Designing a minibinder against coactosin-like protein

The site on coactosin-like protein, a small actin-binding protein, poses a problem of mixed chemistry. A binder must cover a helical surface of methionine and small residues while also accommodating several lysines and a nearby glutamate. All structures and outcomes described here are computed, and none comes from an experiment.

Target sequence: MVAVDRDGLFSAYEAVRDDKTEEEWALFGYDDSNTVVHLKSGSQYDDFLTELKDEERCYAYLRIQSGDELSKRAKFVFVAWIGENVSGMKKAKVGTDKSSVKAVLKNFAIEISTGEKHELELEEVRAAVRKAGGANYGTGQ

Starting binder sequence: SIEVYAFVLAGLDVVEADPFGPDLDAPRGLFELLEEEAGKSDDMRRVRDIRRRVYVSILRGNRRRFMRALNELRRELRRILAAAQ

Modelled complex:
């Protein structure tokens, strides 16, 4: 039912997972045809946060460094951002489309669905990753 | 509006594709939207009852009851859309 640019999404997802790239996050959203596409990637977490608007919905795949200085590891996070001013139909469509997006962006430690930027501050995300890792629960495959 | 009902009707195909998985965001989002729209009109009681039966059948993993309730919901939404023509 939902149209997804599977090749574009997968390429951006792989780049974030690849230790050899500078890409630390990728943003995905709906184009004019309501197809989910790769919108942009970046290396600076604050730049990712500036992309989140109250009027917009999107998805993100994040590379998060976790652990102490002696055992740092990359962990991956899936985000569904639904801004507070997004219409009810657009919000419901994120709910019906998420499984198709996660079928491409499938390996992640946790999922965060939110419309509040403070829940996506870097230390909050790191804390959520640590909590999930401490419990040995994974939300991905 | 009739746009909401048409949207929900189409979205039921997504719910049917994987009704018993751990991710309930699809049925939850559609049913919240439907509740808000149906609450504005005389459609509310019948739609709400069928919607409840769909949701309960998902939670209990009962495929037969789920398909029955889902198809009842499809028929009701189609009836609403036809009456708006």

The 85-residue binder meets the target with its first two helices and the loop between them. Its nonpolar side chains lie against target M89, A92 and T96, while its D23 and D25 pair with target K102 and K98, respectively. Each trial makes substitutions in the parent, the best binder so far.

Trial 1 makes E3Y and L30V. In the parent, E3 on helix 1 rests against target M89, and L30 on helix 2 against target T96. The variant is predicted to bind much more weakly and has no reliable placement on the target. Tyrosine may be too bulky or valine too short, but the two effects cannot be separated.

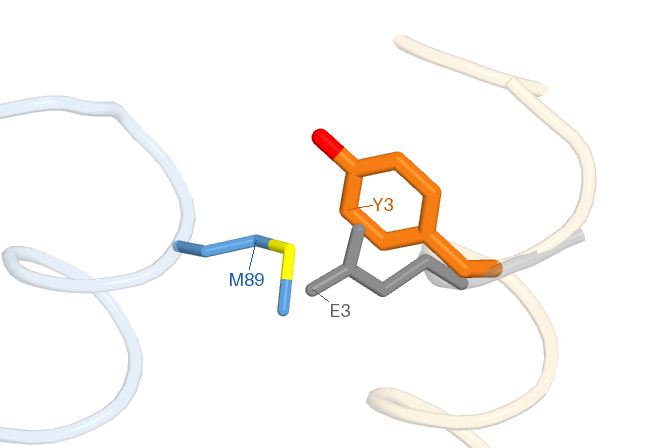
E3Y near target M89, overlaid on the parent's pose, with the old side chain gray, the new one orange and target residues blue, as in all close-ups. In every panel, a dashed line is a polar contact in that particular model; the description keeps to bonds found in a majority of the models.

Trial 2 combines D13M, D25L and A26H. D13 has no lasting target contact, while on helix 2, D25 pairs with target K98 and A26 sits against target T96. Predicted binding is far weaker, with no dependable pose. Leucine cannot form the salt bridge, and histidine may crowd the space that alanine occupies.

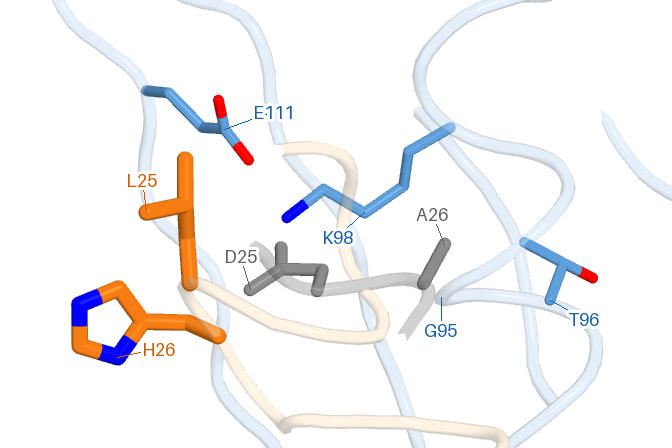
D25L and A26H overlaid on the parent's pose, with target G95, T96, K98 and E111.

Trial 3 makes G29L and L59K. G29 on helix 2 only grazes target A92, and L59 on helix 3 has no persistent contact. This variant is predicted to bind much more tightly and becomes the parent, carrying both substitutions forward. L29 now packs against target A92, while K59 stays out of contact. Leucine plausibly fills a gap and favors the helix more than glycine does, although K59 may also contribute. In this parent, D23 pairs with both target K98 and K102.

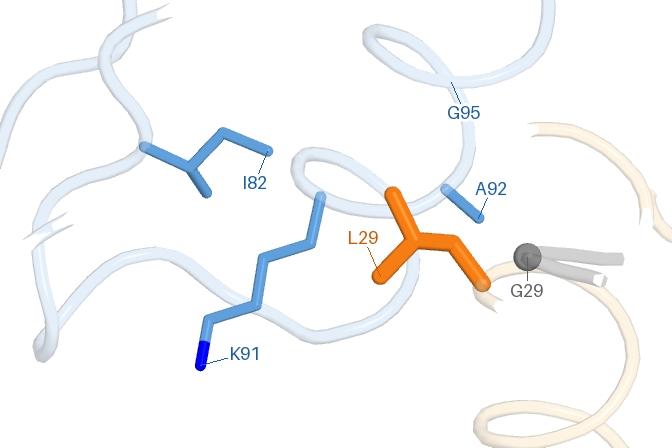
G29L with target I82, K91, A92 and G95.

Trial 4 brings together E3I, D23Y and L30W. E3 and L30 touch target M89 and T96, and D23 in the loop bridges the two target lysines. The model predicts much weaker binding and cannot place the variant with confidence. Tyrosine lacks the charge for those bridges, and tryptophan may not fit beside target T96.

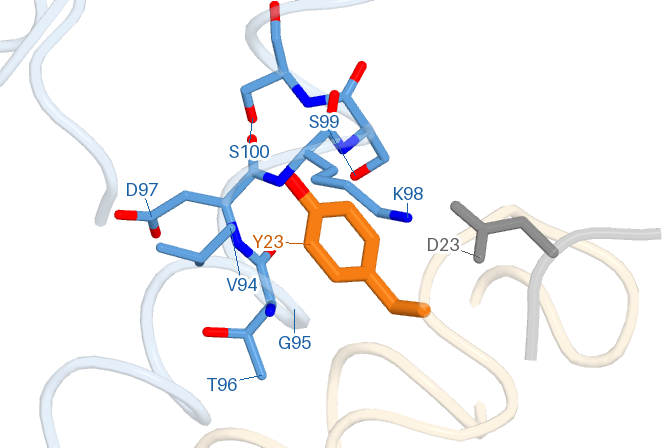
D23Y overlaid on the parent's pose, with target residues V94 through S100.

Trial 5 makes F7Y, D23R, E32L and D42G. F7 on helix 1 contacts target M89, A92 and K93, D23 holds its salt bridges, and E32 and D42 make no lasting contact. Binding is predicted to be far weaker, and the pose is uncertain. Arginine would bring positive charge up to the target lysines, a likely cost, though the other substitutions may add to it.

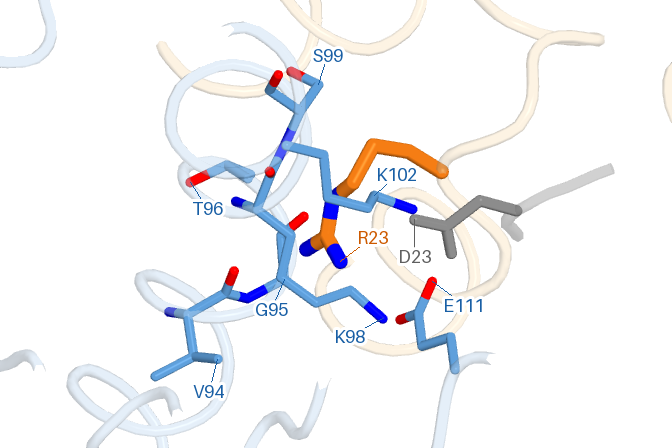
D23R overlaid on the parent's pose, with target residues including K98, K102 and E111.

Trial 6 pairs D23E with A26S, changing the acid between target K98 and K102 and the alanine against target T96. The variant is predicted to bind much more weakly. E23 keeps both salt bridges, but S26 only brushes target G95 and T96. A hydroxyl may suit this close contact less well than a plain methyl group, or the longer acid may shift the loop. Keeping the charge pairs is evidently not enough.

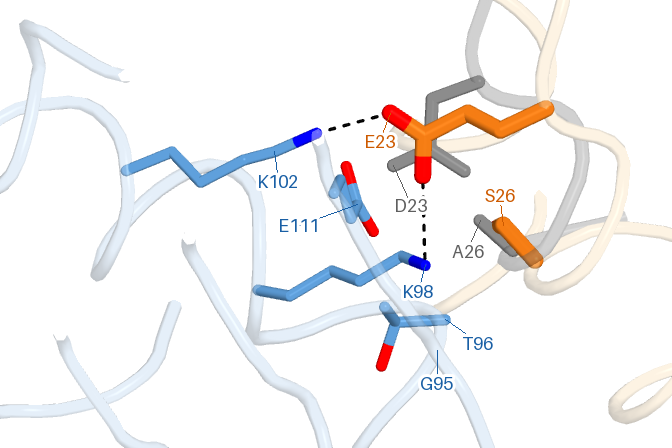
D23E and A26S with target G95, T96, K98, K102 and E111.

Trial 7 makes F7Y, G11D and L30K. F7 lies against target M89, A92 and K93, G11 on helix 1 grazes target T96, and L30 packs against that same threonine. Much weaker binding is predicted, with no trustworthy pose. All three substitutions add polar or charged groups, which are probably costly to bury here.

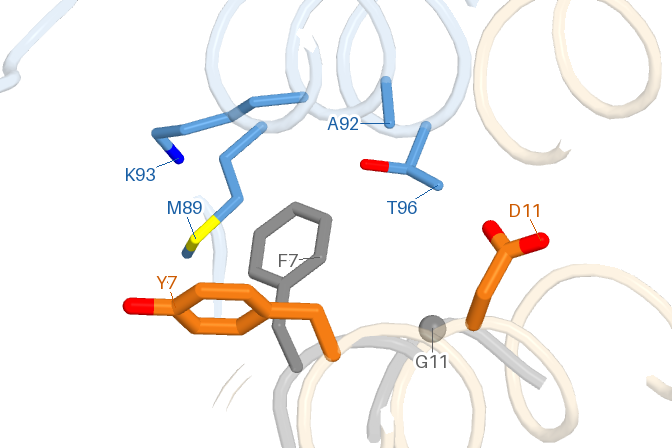
F7Y and G11D overlaid on the parent's pose, with target M89, A92, K93 and T96.

Trial 8 makes D23N and D25E. Both aspartates pair with target K98 and lie near target E111, and D23 also reaches target K102. This combination is predicted to bind far more weakly. N23 packs against target K98 and hydrogen-bonds to target S99 and the backbone of G95, but forms no salt bridges. E25 keeps its bridge and adds a hydrogen bond to target S113. The new hydrogen bonds seem not to repay the lost charge, though the extra length at position 25 could also matter.

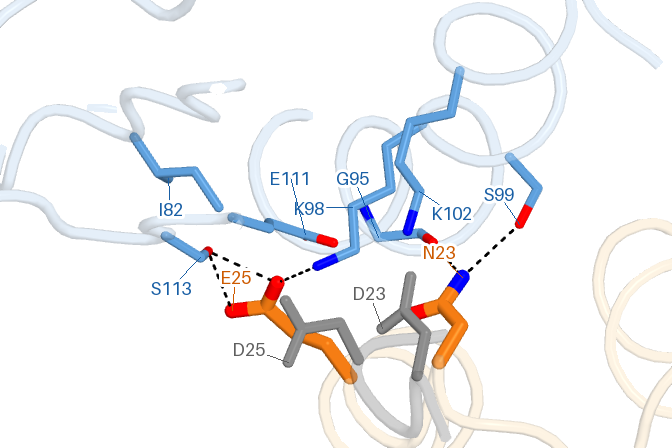
D25E and D23N with target residues including G95, K98, S99, K102 and S113.

Trial 9 applies A26S and L30F to two neighbors on helix 2 that both touch target T96. The prediction is much weaker binding, without a well-defined pose. Serine adds polarity and phenylalanine a rigid ring, and either could disturb the fit around the threonine. A26S is shared with trial 6 but is never tested alone.

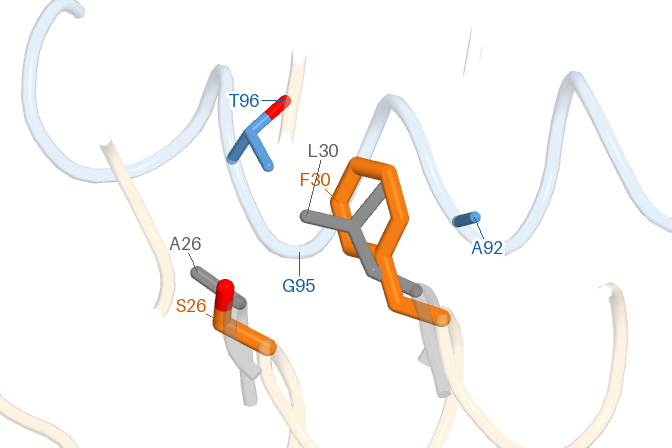
L30F and A26S with target A92, G95 and T96.

Trial 10 combines E3A, F7W, D23N and A26P. The parent's E3 and F7 share target M89, D23 pairs with the lysines, and A26 meets target T96. The variant is predicted to bind much more weakly, and its placement is unresolved. Lost charge, a larger ring and proline's constraint on the backbone are all possible causes.

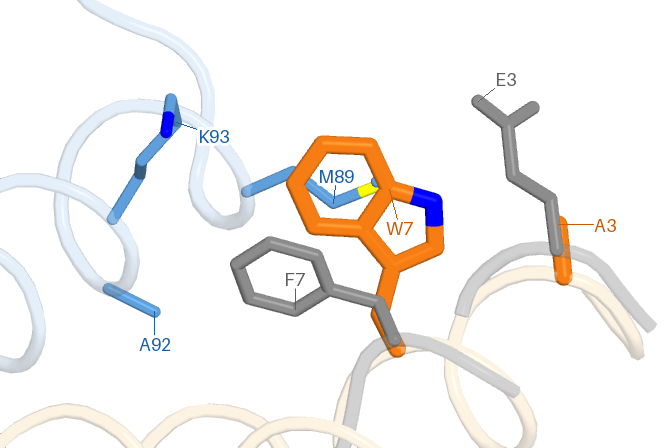
F7W and E3A overlaid on the parent's pose, with target M89, A92 and K93.

Trial 11 makes E3R, A26G, L30K and L33Q. E3 touches target M89, A26 and L30 touch target T96, and L33 on helix 2 covers target G88 and M89. Predicted binding weakens sharply, and no convincing pose emerges. The substitutions strip much of the nonpolar face from helix 2, which probably leaves too little to hold the target helix.

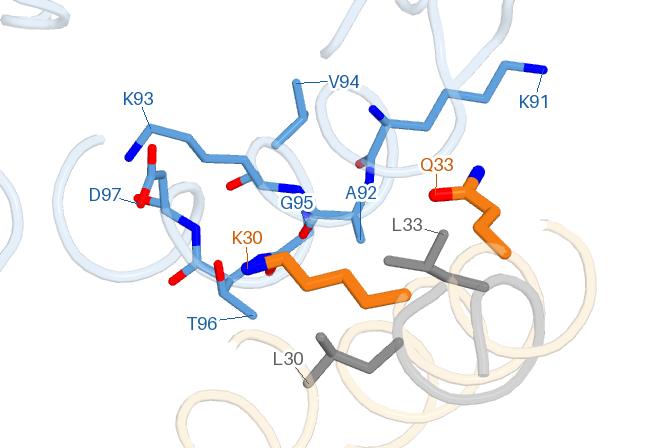
L33Q and L30K overlaid on the parent's pose, with target residues K91 through D97.

Trial 12 makes V14I, D23R, F31Y and S57Y. V14 on helix 1 rests against target T96, D23 bridges target K98 and K102, and F31 and S57 have no regular contact. The result is predicted to bind far more weakly, with an unreliable pose. As in trial 5, charge reversal at position 23 is a reasonable suspect, so little can be concluded about isoleucine at 14.

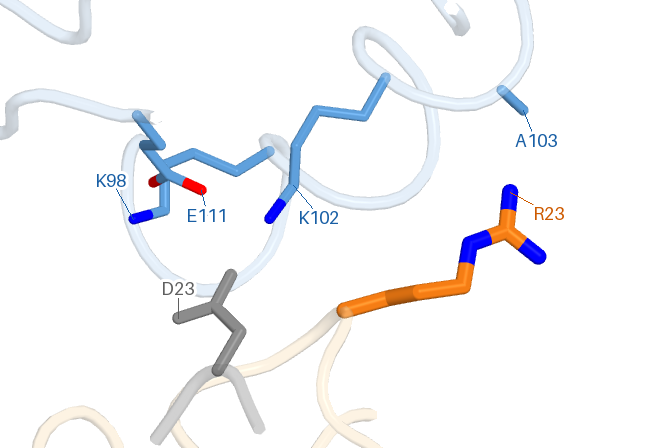
D23R overlaid on the parent's pose, with target K98, K102, A103 and E111.

Trial 13 combines F7A, D23M, L29V and L30G. F7 and L29 share target A92, L30 touches target T96, and D23 pairs with the lysines. The model expects much weaker binding and settles on no clear pose. Shrinking three nonpolar side chains while removing the acid probably costs both packing and electrostatic attraction.

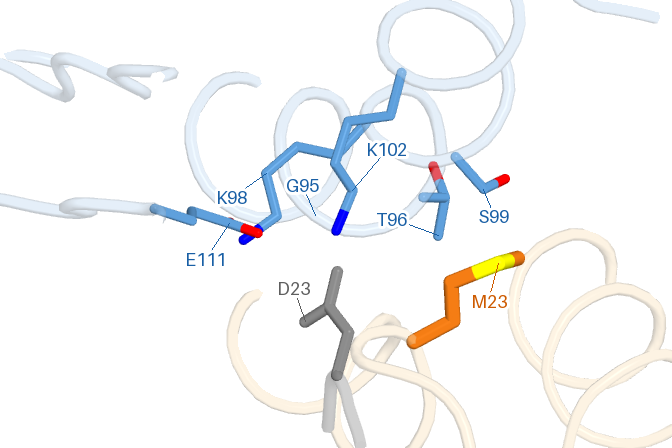
D23M overlaid on the parent's pose, with target residues including K98, S99 and K102.

Trial 14 makes Y5F, A10E and G11A on helix 1, and M67Q on helix 4. Of the old residues, G11 grazes target T96 and the others have no consistent contact. The variant is predicted to bind more tightly and becomes the parent with all four substitutions. E10 lightly touches target M1, A11 still only grazes target T96, F5 and Q67 stay out of contact, and L30 loses its packing on target T96. These contacts do not explain the gain, though alanine may steady the helix better than glycine.

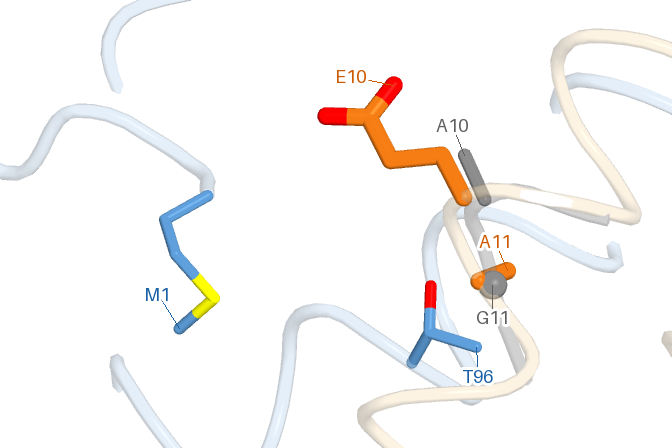
G11A and A10E with target M1 and T96.

Trial 15 makes E3D, D23E, D25L and L29M. In this parent, E3 just reaches target M89, D23 bridges both lysines, D25 pairs with target K98 and hydrogen-bonds to target S113, and L29 packs against target K91 and A92. Binding is predicted to be much weaker, and the pose is in doubt. Leucine at 25, as in trial 2, can make neither polar interaction, which may account for part of the loss.

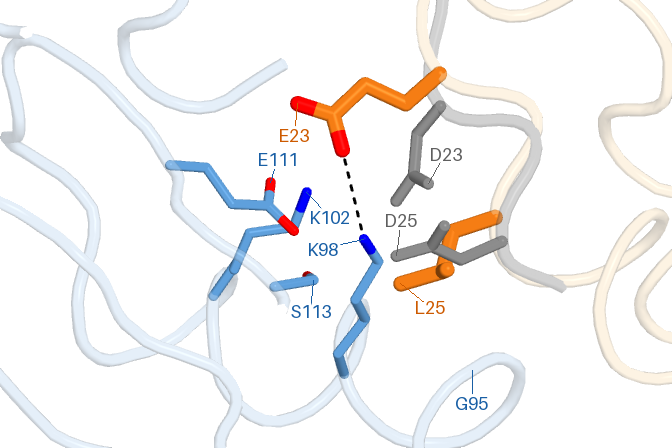
D25L and D23E with target G95, K98, K102, E111 and S113.

Trial 16 makes P22D in the loop, R51M on helix 3 and R74K on helix 4, all at positions without sustained target contact. This variant is predicted to bind more tightly, and all three substitutions are kept. None of the new residues makes a lasting contact either, so the cause is unclear. A more negative binder may suit the lysine-rich site, or the loop may sit more favorably.

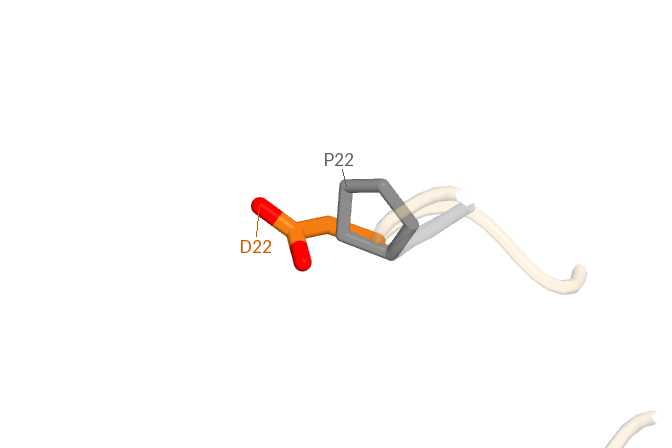
P22D, with no target residue close enough to be drawn.

The best design overall is the product of trial 16, carrying Y5F, A10E, G11A, P22D, G29L, R51M, L59K, M67Q and R74K. It is predicted to bind much more tightly than the starting binder, and its interface is modelled with confidence.

Final binder sequence: SIEVFAFVLEALDVVEADPFGDDLDAPRLLFELLEEEAGKSDDMRRVRDIMRRVYVSIKRGNRRRFQRALNELKRELRRILAAAQ

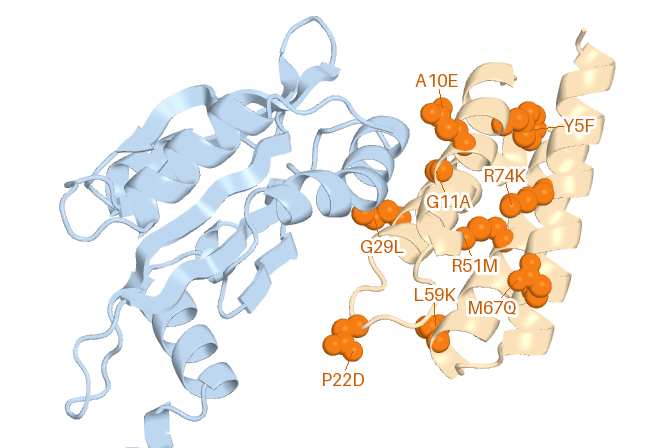
The whole final complex, with the target pale blue, the binder pale orange and side chains that differ from the start as orange spheres.

The predictions favor a closely fitted nonpolar face along the target helix. Binder V4, F7 and L33 surround target M89, with F7 extending to target A92 and K93. Leucine at binder position 29 covers target K91 and A92, while the compact V14 and A26 meet target T96. Beside this face, they favor aspartates at binder positions 23 and 25, the first pairing with target K98 and K102 and the second with target K98 and S113, even though both lie near target E111.

They disfavor variants that remove, reverse or lengthen these acids, that put polar groups or larger rings into the nonpolar face, or that shrink its side chains. L30 is worth keeping despite its lost contact, since every variant replacing it is predicted to bind more weakly. Because every trial changes several residues, these preferences are inferred from combinations, and no single substitution has an established effect.